Engineering a nanobody against a DUF7683 domain-containing protein

The target is a DUF7683 domain-containing protein from Nocardiaceae, or possibly one domain of it.

Target sequence: MNYLEAYDKKTGILVVEYPLHNVELTALKKMLGIDEGIEIYGCDVSPTQAATLGEYINKPFQVDETCDYQIGFHRE

Starting nanobody, numbered sequentially along the chain: QLQLVESGGGLVQAGGSLRLSCTASGSARGMGWFRQGPGKEREFVAYIQFNGGRTYYADSVKGRFTISRDNAKNTLYLQMNSLKSEDTAVYYCAANSLESPPELVWGKGTRVTVSS

Computed backbone of the complex, before any changes:
Amino acid sequence: MNYLEAYDKKTGILVVEYPLHNVELTALKKMLGIDEGIEIYGCDVSPTQAATLGEYINKPFQVDETCDYQIGFHRE
Amino acid sequence: QLQLVESGGGLVQAGGSLRLSCTASGSARGMGWFRQGPGKEREFVAYIQFNGGRTYYADSVKGRFTISRDNAKNTLYLQMNSLKSEDTAVYYCAANSLESPPELVWGKGTRVTVSS
């Protein structure tokens, strides 16, 4: 399962993670402008990119300006 | 349940140094230190993300404190140099557990007293 991870900008602590539903890795790479051969996990996600990923979150999502975002992976 | 055990607290003169340790019973996403001074709220001190090794510091400790990790021993360190009286506090180890939702797990704390 791919996740959008939110980290507090000042402390670096993971504060919330959002499962990304109904989106494949290839599509994620295209949305993030990442080449197919490059690993996306741990990659920074801009606020604009995070907002775009809100479509794949199964609950209301709004970009938090106090957070930095990354893509994460862990088994369900 | 993830458990954290701090050690290394004590009495030290201003300008001195002290090293805190925290051993974790299991895996975490990252670990760090918070502190609570007399009559104050708990405040952030330092944190290290285990993936990528990024470190974060409160402005009040930058340049004086260094956070580090020994992965083999599952142990976090805080090297505190150039200590000031305002560093007097109970220092709490914190770990960002692997559970969902993400949460901090806390140690019981170790007391640091900086005297003039």
């Amino acid at each position: 399962m791919n996740y959008l991870e939110a980290y507090d900008k000042k402390t670096g602590i993971l504060v919330v993670e959002y499962p990304l539903h109904n989106v494949e890795l290839t599509a994620l790479k295209k949305m993030l402008g990442i080449d197919e051969g490059i690993e996306i996990y741990g990659c920074d996600v801009s606020p604009t990119q995070a907002a775009t990923l809100g479509e794949y979150i199964n609950k209301p999502f709004q970009v938090d300006e106090t957070c930095d975002y990354q893509i994460g992976f862990h088994r369900e | 349940q993830l458990q954290l055990v701090e050690s290394g607290g004590g009495l030290v003169q201003a300008g001195g140094s002290l090293r805190l340790s925290c051993t974790a019973s299991g895996s975490a996403r990252g670990m760090g230190w918070f502190r609570q001074g007399p009559g104050k709220e708990r405040e952030f001190v330092a944190y290290i993300q285990f993936n990528g090794g990024r470190t974060y510091y409160a402005d009040s400790v930058k340049g004086r404190f260094t956070i580090s990790r020994d992965n083999a021993k599952n142990t976090l360190y805080l090297q505190m140099n150039s200590l000031k009286s305002e560093d007097t506090a109970v220092y709490y180890c914190a770990a960002n557990s692997l559970e969902s939702p993400p949460e901090l797990v806390w140690g019981k704390g170790t007391r640091v007293t900086v005297s003039s």

All structures and changes in binding described here are computational predictions, untested by experiment.

The first variant changes binder Tyr56 to Pro and ranks lower than the starting design, which remains the reference, meaning the best design so far. The tyrosine lies against target Thr11 and Gly12, whereas proline reaches only Thr11. Binder Arg54 gains a hydrogen bond to the target's Lys9 backbone and a salt bridge to its Asp68, but these apparently cannot replace a broad ring covering the loop.

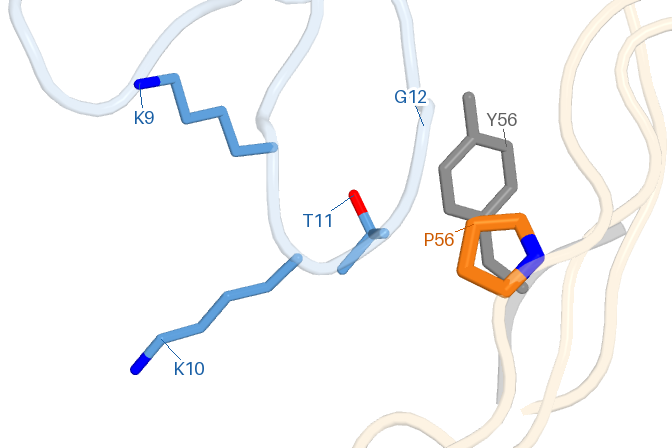
Binder Tyr56 to Pro, with the old side chain gray, the new one orange, and target Lys9 through Gly12 blue. Throughout, dashed lines are the polar contacts of just the one model drawn; only those that persist from model to model count as bonds in the text.

Changing binder Tyr56 to Glu is predicted to weaken binding greatly. The variant cannot be placed on the target with confidence, so its contacts offer no explanation. A charged carboxylate may simply be a poor substitute for the ring against target Thr11 and Gly12.

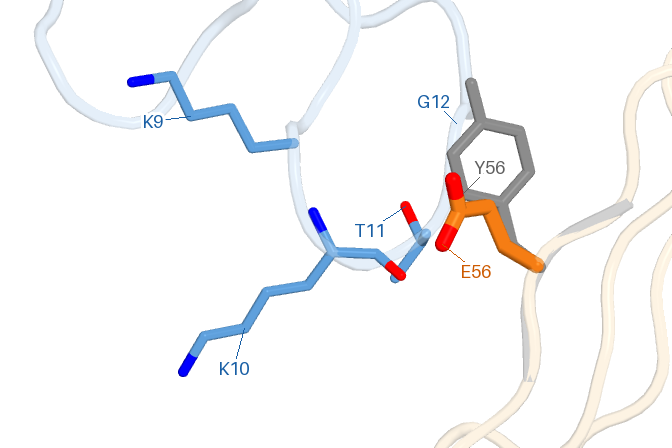
Tyr56 to Glu, overlaid on the reference pose beside target Lys9 through Gly12.

Together, binder Gly52 to Lys and Asn96 to Gln are predicted to strengthen binding. Where glycine had no stable contact, lysine forms a salt bridge with target Asp44 and a hydrogen bond to the backbone of target Gly42. The longer glutamine keeps asparagine's hydrogen bond to the target's Leu14 backbone and also rests against that residue. Binder Asn51 gains a hydrogen bond to target Gln70, while binder Pro102 leaves target Val16. Either edit could account for the gain, and both enter the reference.

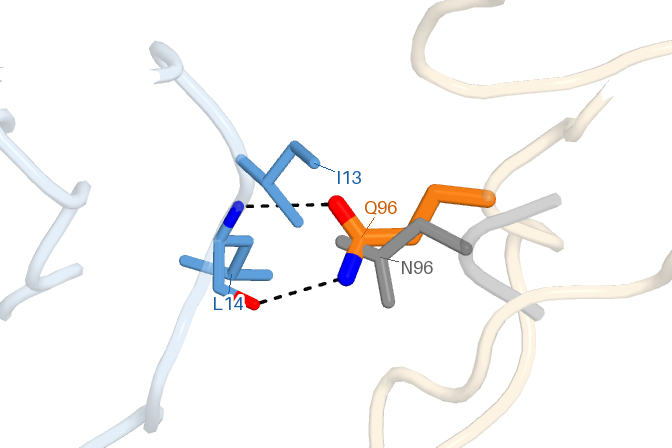
Asn96 to Gln beside target Ile13 and Leu14.

With binder Arg29 to Lys and Gln49 to Ile, predicted affinity is lower. Arginine pairs with target Glu5 and Glu17, but lysine retains only the Glu5 salt bridge. Isoleucine still touches target Gly12, yet loses glutamine's hydrogen bond to that backbone and its contact with target Tyr7. Binder Arg54 and Ser100 also lose their links to target Asp44 and Glu17, respectively. This variant alone cannot separate the two edits.

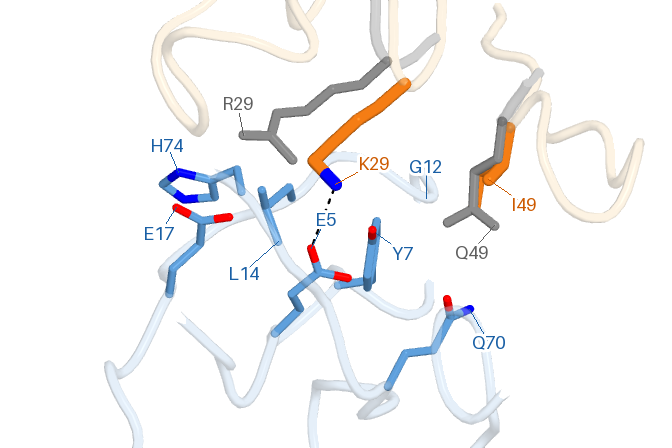
Arg29 to Lys and Gln49 to Ile near target Glu5, Tyr7, Gly12 and Glu17.

The combination of binder Arg29 to Asn and Tyr47 to Val ranks far lower. Short, neutral asparagine loses the salt bridges to target Glu5 and Glu17, along with the contact to target Leu14. Valine keeps tyrosine's contact with target Ile13 but no longer covers the adjacent Gly12. Reduced reach at either position could be responsible.

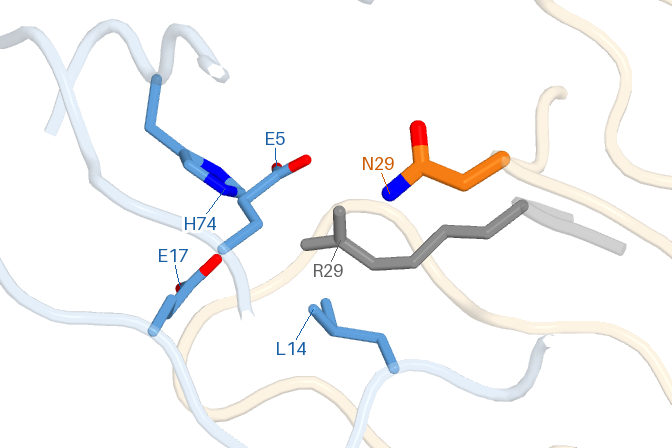
Arg29 to Asn with target Glu5, Leu14, Glu17 and His74.

Binder Ser100 to Thr leaves predicted affinity about the same. Both side chains offer a hydroxyl that hydrogen-bonds to target Glu17, and the extra methyl group seems to add little. The reference keeps serine.

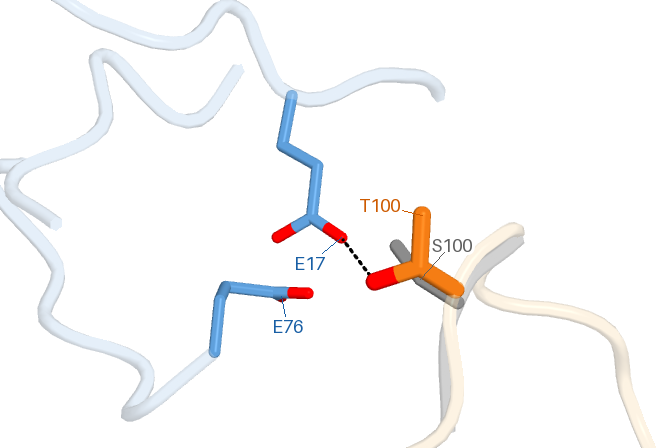
Ser100 to Thr near target Glu17 and Glu76.

On its own, binder Arg29 to Lys ranks about level with the reference and is not adopted. The salt bridge to target Glu5 survives, while this position's contacts with target Glu17 and Leu14 disappear, as does the hydrogen bond from binder Gln96. A positive charge reaching Glu5 may therefore be enough. The earlier decline with Lys29 and Ile49 now points to the isoleucine, alone or in combination.

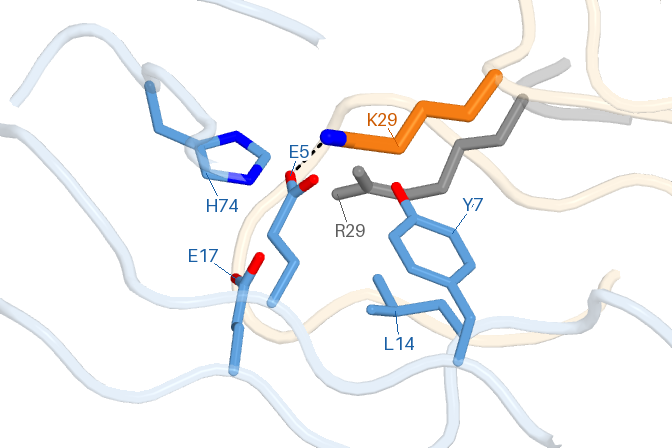
Arg29 to Lys among target Glu5, Tyr7, Leu14 and Glu17.

The edit of binder Leu98 to Ile is computed to be roughly neutral. Either side chain only grazes target His74, so moving the branch point probably matters little at the interface. Leucine stays.

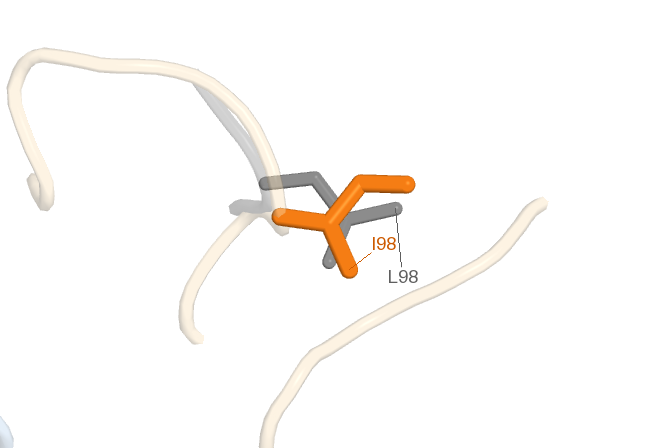
Leu98 to Ile, with no target residue near enough to draw.

Pairing binder Gln49 to Leu with Gln96 to Phe is computed to be strongly unfavorable. The glutamines hydrogen-bond to the target backbone at Gly12 and Leu14, which neither hydrophobic side chain can do. No reliable arrangement of the complex emerges, however, so the new contacts and the cause of the decline are unknown.

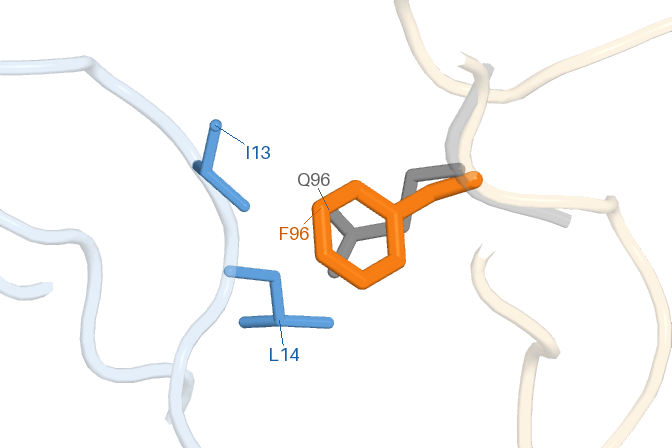
Gln96 to Phe, overlaid on the reference pose beside target Ile13 and Leu14.

A variant carrying binder Tyr56 to Arg and Gln96 to Met is predicted to weaken binding. Arginine lies along target Lys10 and Thr11, hydrogen-bonds to the Lys9 backbone and pairs with target Asp68, but gives up tyrosine's contact with Gly12. Methionine touches target Leu14 without glutamine's hydrogen bond, and binder Arg29 loses its salt bridge to target Glu5. The new polar contacts appear insufficient to offset these losses.

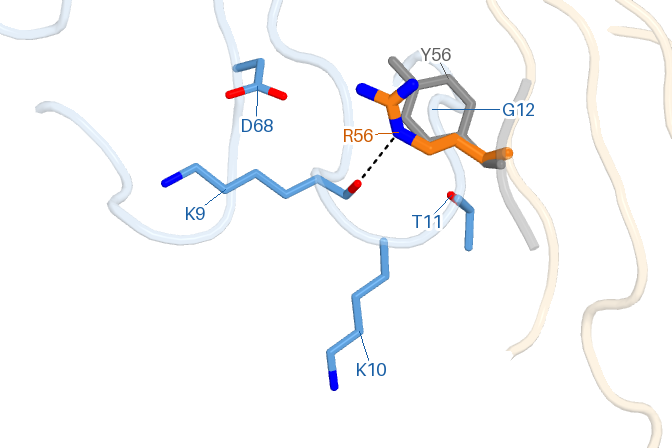
Tyr56 to Arg with target Lys9 through Gly12 and Asp68.

Made alone, binder Gln49 to Leu ranks higher and joins the reference. Leucine gives up the contacts with target Gly12, including the hydrogen bond, but stays against target Tyr7. Binder Arg29 now also meets Tyr7, and binder Lys52 meets target Gln70, although salt bridges to target Glu17 and from binder Arg54 to target Asp44 are lost. Nonpolar contact with the Tyr7 ring plausibly explains the gain, since isoleucine missed that ring. The steep decline with Leu49 and Phe96 thus implicates the phenylalanine, at least in that pairing.

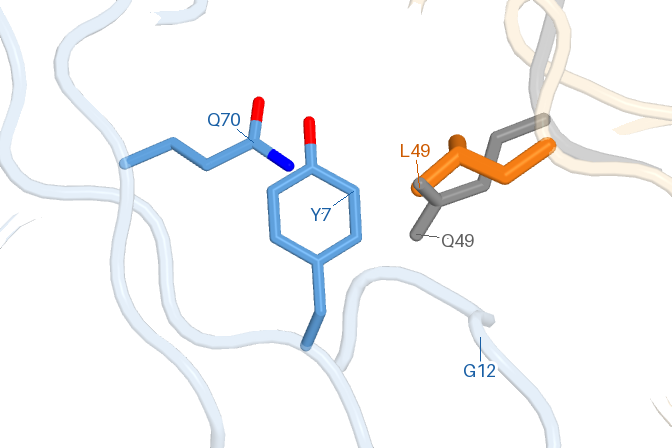
Gln49 to Leu beside target Tyr7, Gly12 and Gln70.

Predicted affinity is much lower after binder Tyr47 to Ser and Gln96 to Val. Serine trades the ring's contacts with target Gly12 and Ile13 for a hydrogen bond to the Thr11 backbone, and valine touches target Leu14 without hydrogen-bonding to it. The binder also shifts, separating its Arg29 from target Tyr7 and Leu14 and its Asn51 from target Gln70, while other contacts form. One or both replaced residues may help set its orientation.

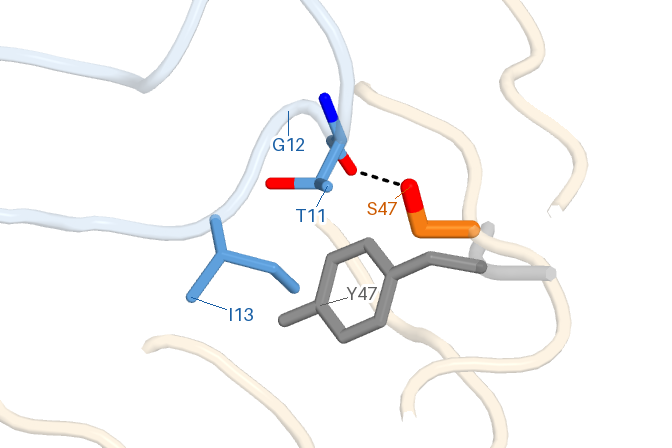
Tyr47 to Ser next to target Thr11, Gly12 and Ile13.

Binder Asn51 to His with Tyr56 to Asn is computed to be unfavorable. Histidine loses the hydrogen bond to target Gln70 and merely brushes target Tyr41 and Gly42. The new Asn56 hydrogen-bonds to the target's Lys10 backbone but leaves its Gly12, and binder Arg29 loses target Tyr7. Both edits remove contacts, so neither can be singled out.

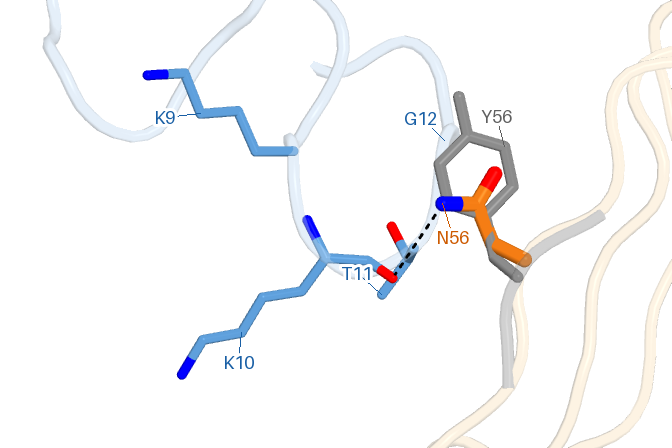
Tyr56 to Asn alongside target Lys9 through Gly12.

The single edit of binder Asn51 to Ser ranks lower. Serine is probably too short to keep asparagine's hydrogen bond to target Gln70, which it scarcely reaches, and binder Lys52 loses contact with Gln70 too. This suggests that the amide at position 51 earns its place.

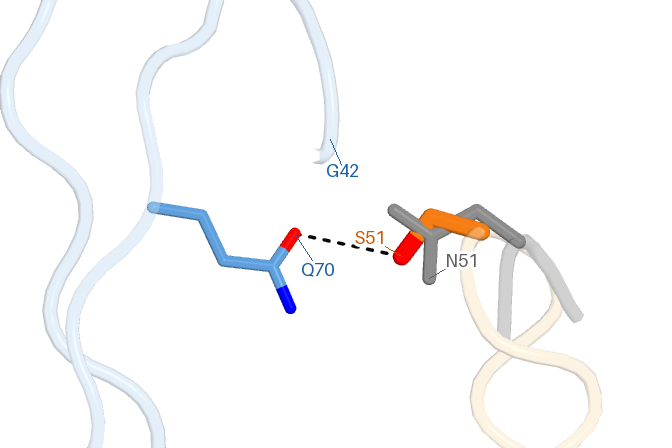
Asn51 to Ser near target Gly42 and Gln70.

Changing binder Lys52 to Gly and Gln96 to Asp is predicted to weaken binding sharply. Glycine forfeits lysine's contacts with target Gly42, Asp44 and Gln70, and the hydrogen bond from binder Asn51 goes as well. Aspartate, shorter than glutamine and lacking its amide donor, loses the backbone hydrogen bond to target Leu14 and hardly meets that residue. These positions again change together, leaving their separate contributions unresolved.

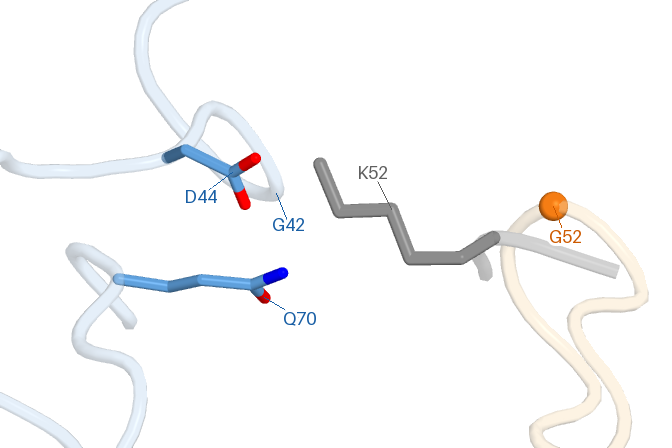
Lys52 to Gly with target Gly42, Asp44 and Gln70.

With binder Ser100 to His and Glu103 to Asp, predicted affinity is higher, and both edits are carried forward. Histidine preserves serine's hydrogen bond to target Glu17, adds one to target His74, and sets its ring against target Tyr3 and His74. Neither acid at position 103 contacts the target consistently. The contacts make histidine the likelier contributor, but no variant isolates it.

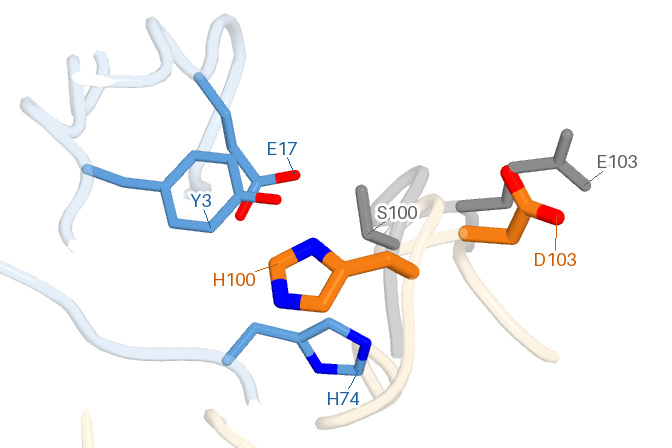
Ser100 to His and Glu103 to Asp with target Tyr3, Glu17 and His74.

A variant with binder Tyr47 to Leu and Tyr56 to Phe ranks far lower. Phenylalanine covers target Lys9 through Gly12 just as tyrosine does, whereas leucine keeps target Gly12 but loses Ile13. Among other rearrangements, binder Arg29 exchanges target Tyr7 for Glu17, and binder Lys52 leaves target Gln70. Suspicion falls on the missing ring at position 47, though a role for the Tyr56 hydroxyl cannot be excluded.

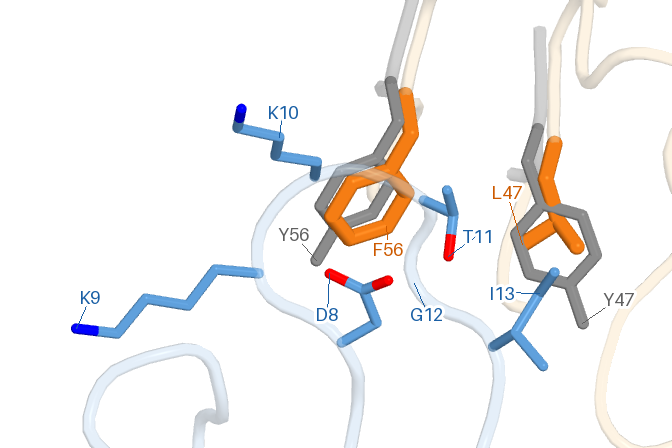
Tyr47 to Leu and Tyr56 to Phe along target Asp8 through Ile13.

Binder Arg29 to Tyr combined with Tyr56 to Arg is computed to be highly unfavorable. Tyr29 keeps target Leu14 and hydrogen-bonds to target Glu17, but loses the Glu5 salt bridge and the Tyr7 contact. Arg56 hydrogen-bonds to the target's Lys9 backbone yet again misses Gly12. Losing the charge at one site and the ring at the other may both contribute.

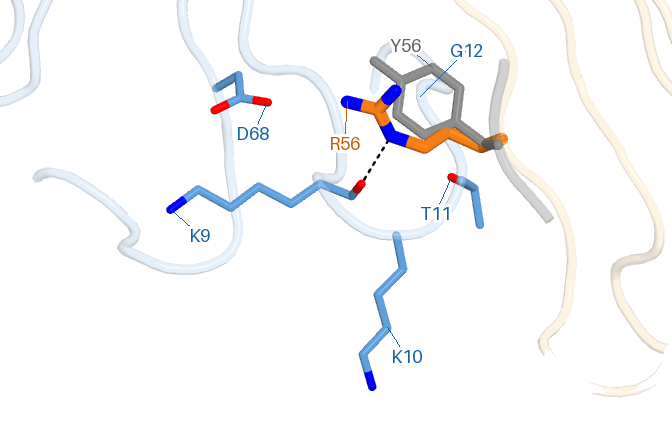
Tyr56 to Arg beside target Lys9 through Gly12 and Asp68.

The best design overall carries Gln49 to Leu, Gly52 to Lys, Asn96 to Gln, Ser100 to His and Glu103 to Asp. It ranks far higher than the starting nanobody, and its interface is predicted with confidence.

Final sequence: QLQLVESGGGLVQAGGSLRLSCTASGSARGMGWFRQGPGKEREFVAYILFNKGRTYYADSVKGRFTISRDNAKNTLYLQMNSLKSEDTAVYYCAAQSLEHPPDLVWGKGTRVTVSS

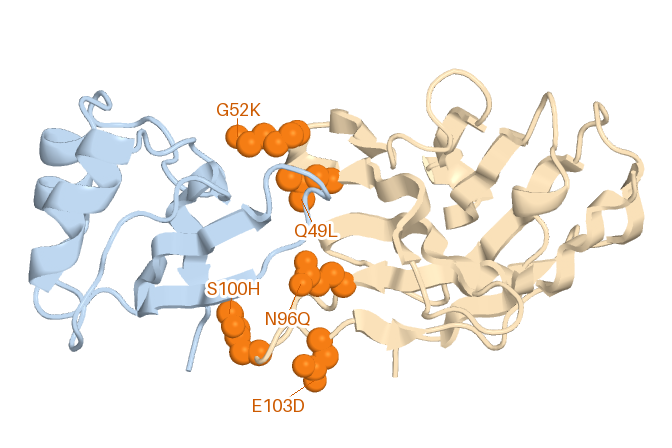
The final complex, with the target pale blue, the binder pale orange, and side chains that differ from the start as orange spheres.

The predictions favor a binder that covers the target loop from Lys9 to Ile13 with aromatic side chains: Tyr47 and Tyr56, accompanied by the unvaried Phe34 and Phe44. They also favor a long, positive side chain at binder position 29 facing target Glu5, leucine at 49 against target Tyr7, and asparagine at 51 reaching target Gln70. Paired edits support binder Lys52 beside target Gly42 and Asp44, binder Gln96 at the target's Leu14 backbone, and binder His100 against target Tyr3, Glu17 and His74.

The predictions disfavor variants that remove the rings at 47 or 56, the charge at 29, or the amides at 51 or 96, although much of that evidence comes from combined edits. In particular, they give no support to trading aromatic coverage of the target loop for an extra hydrogen bond or salt bridge.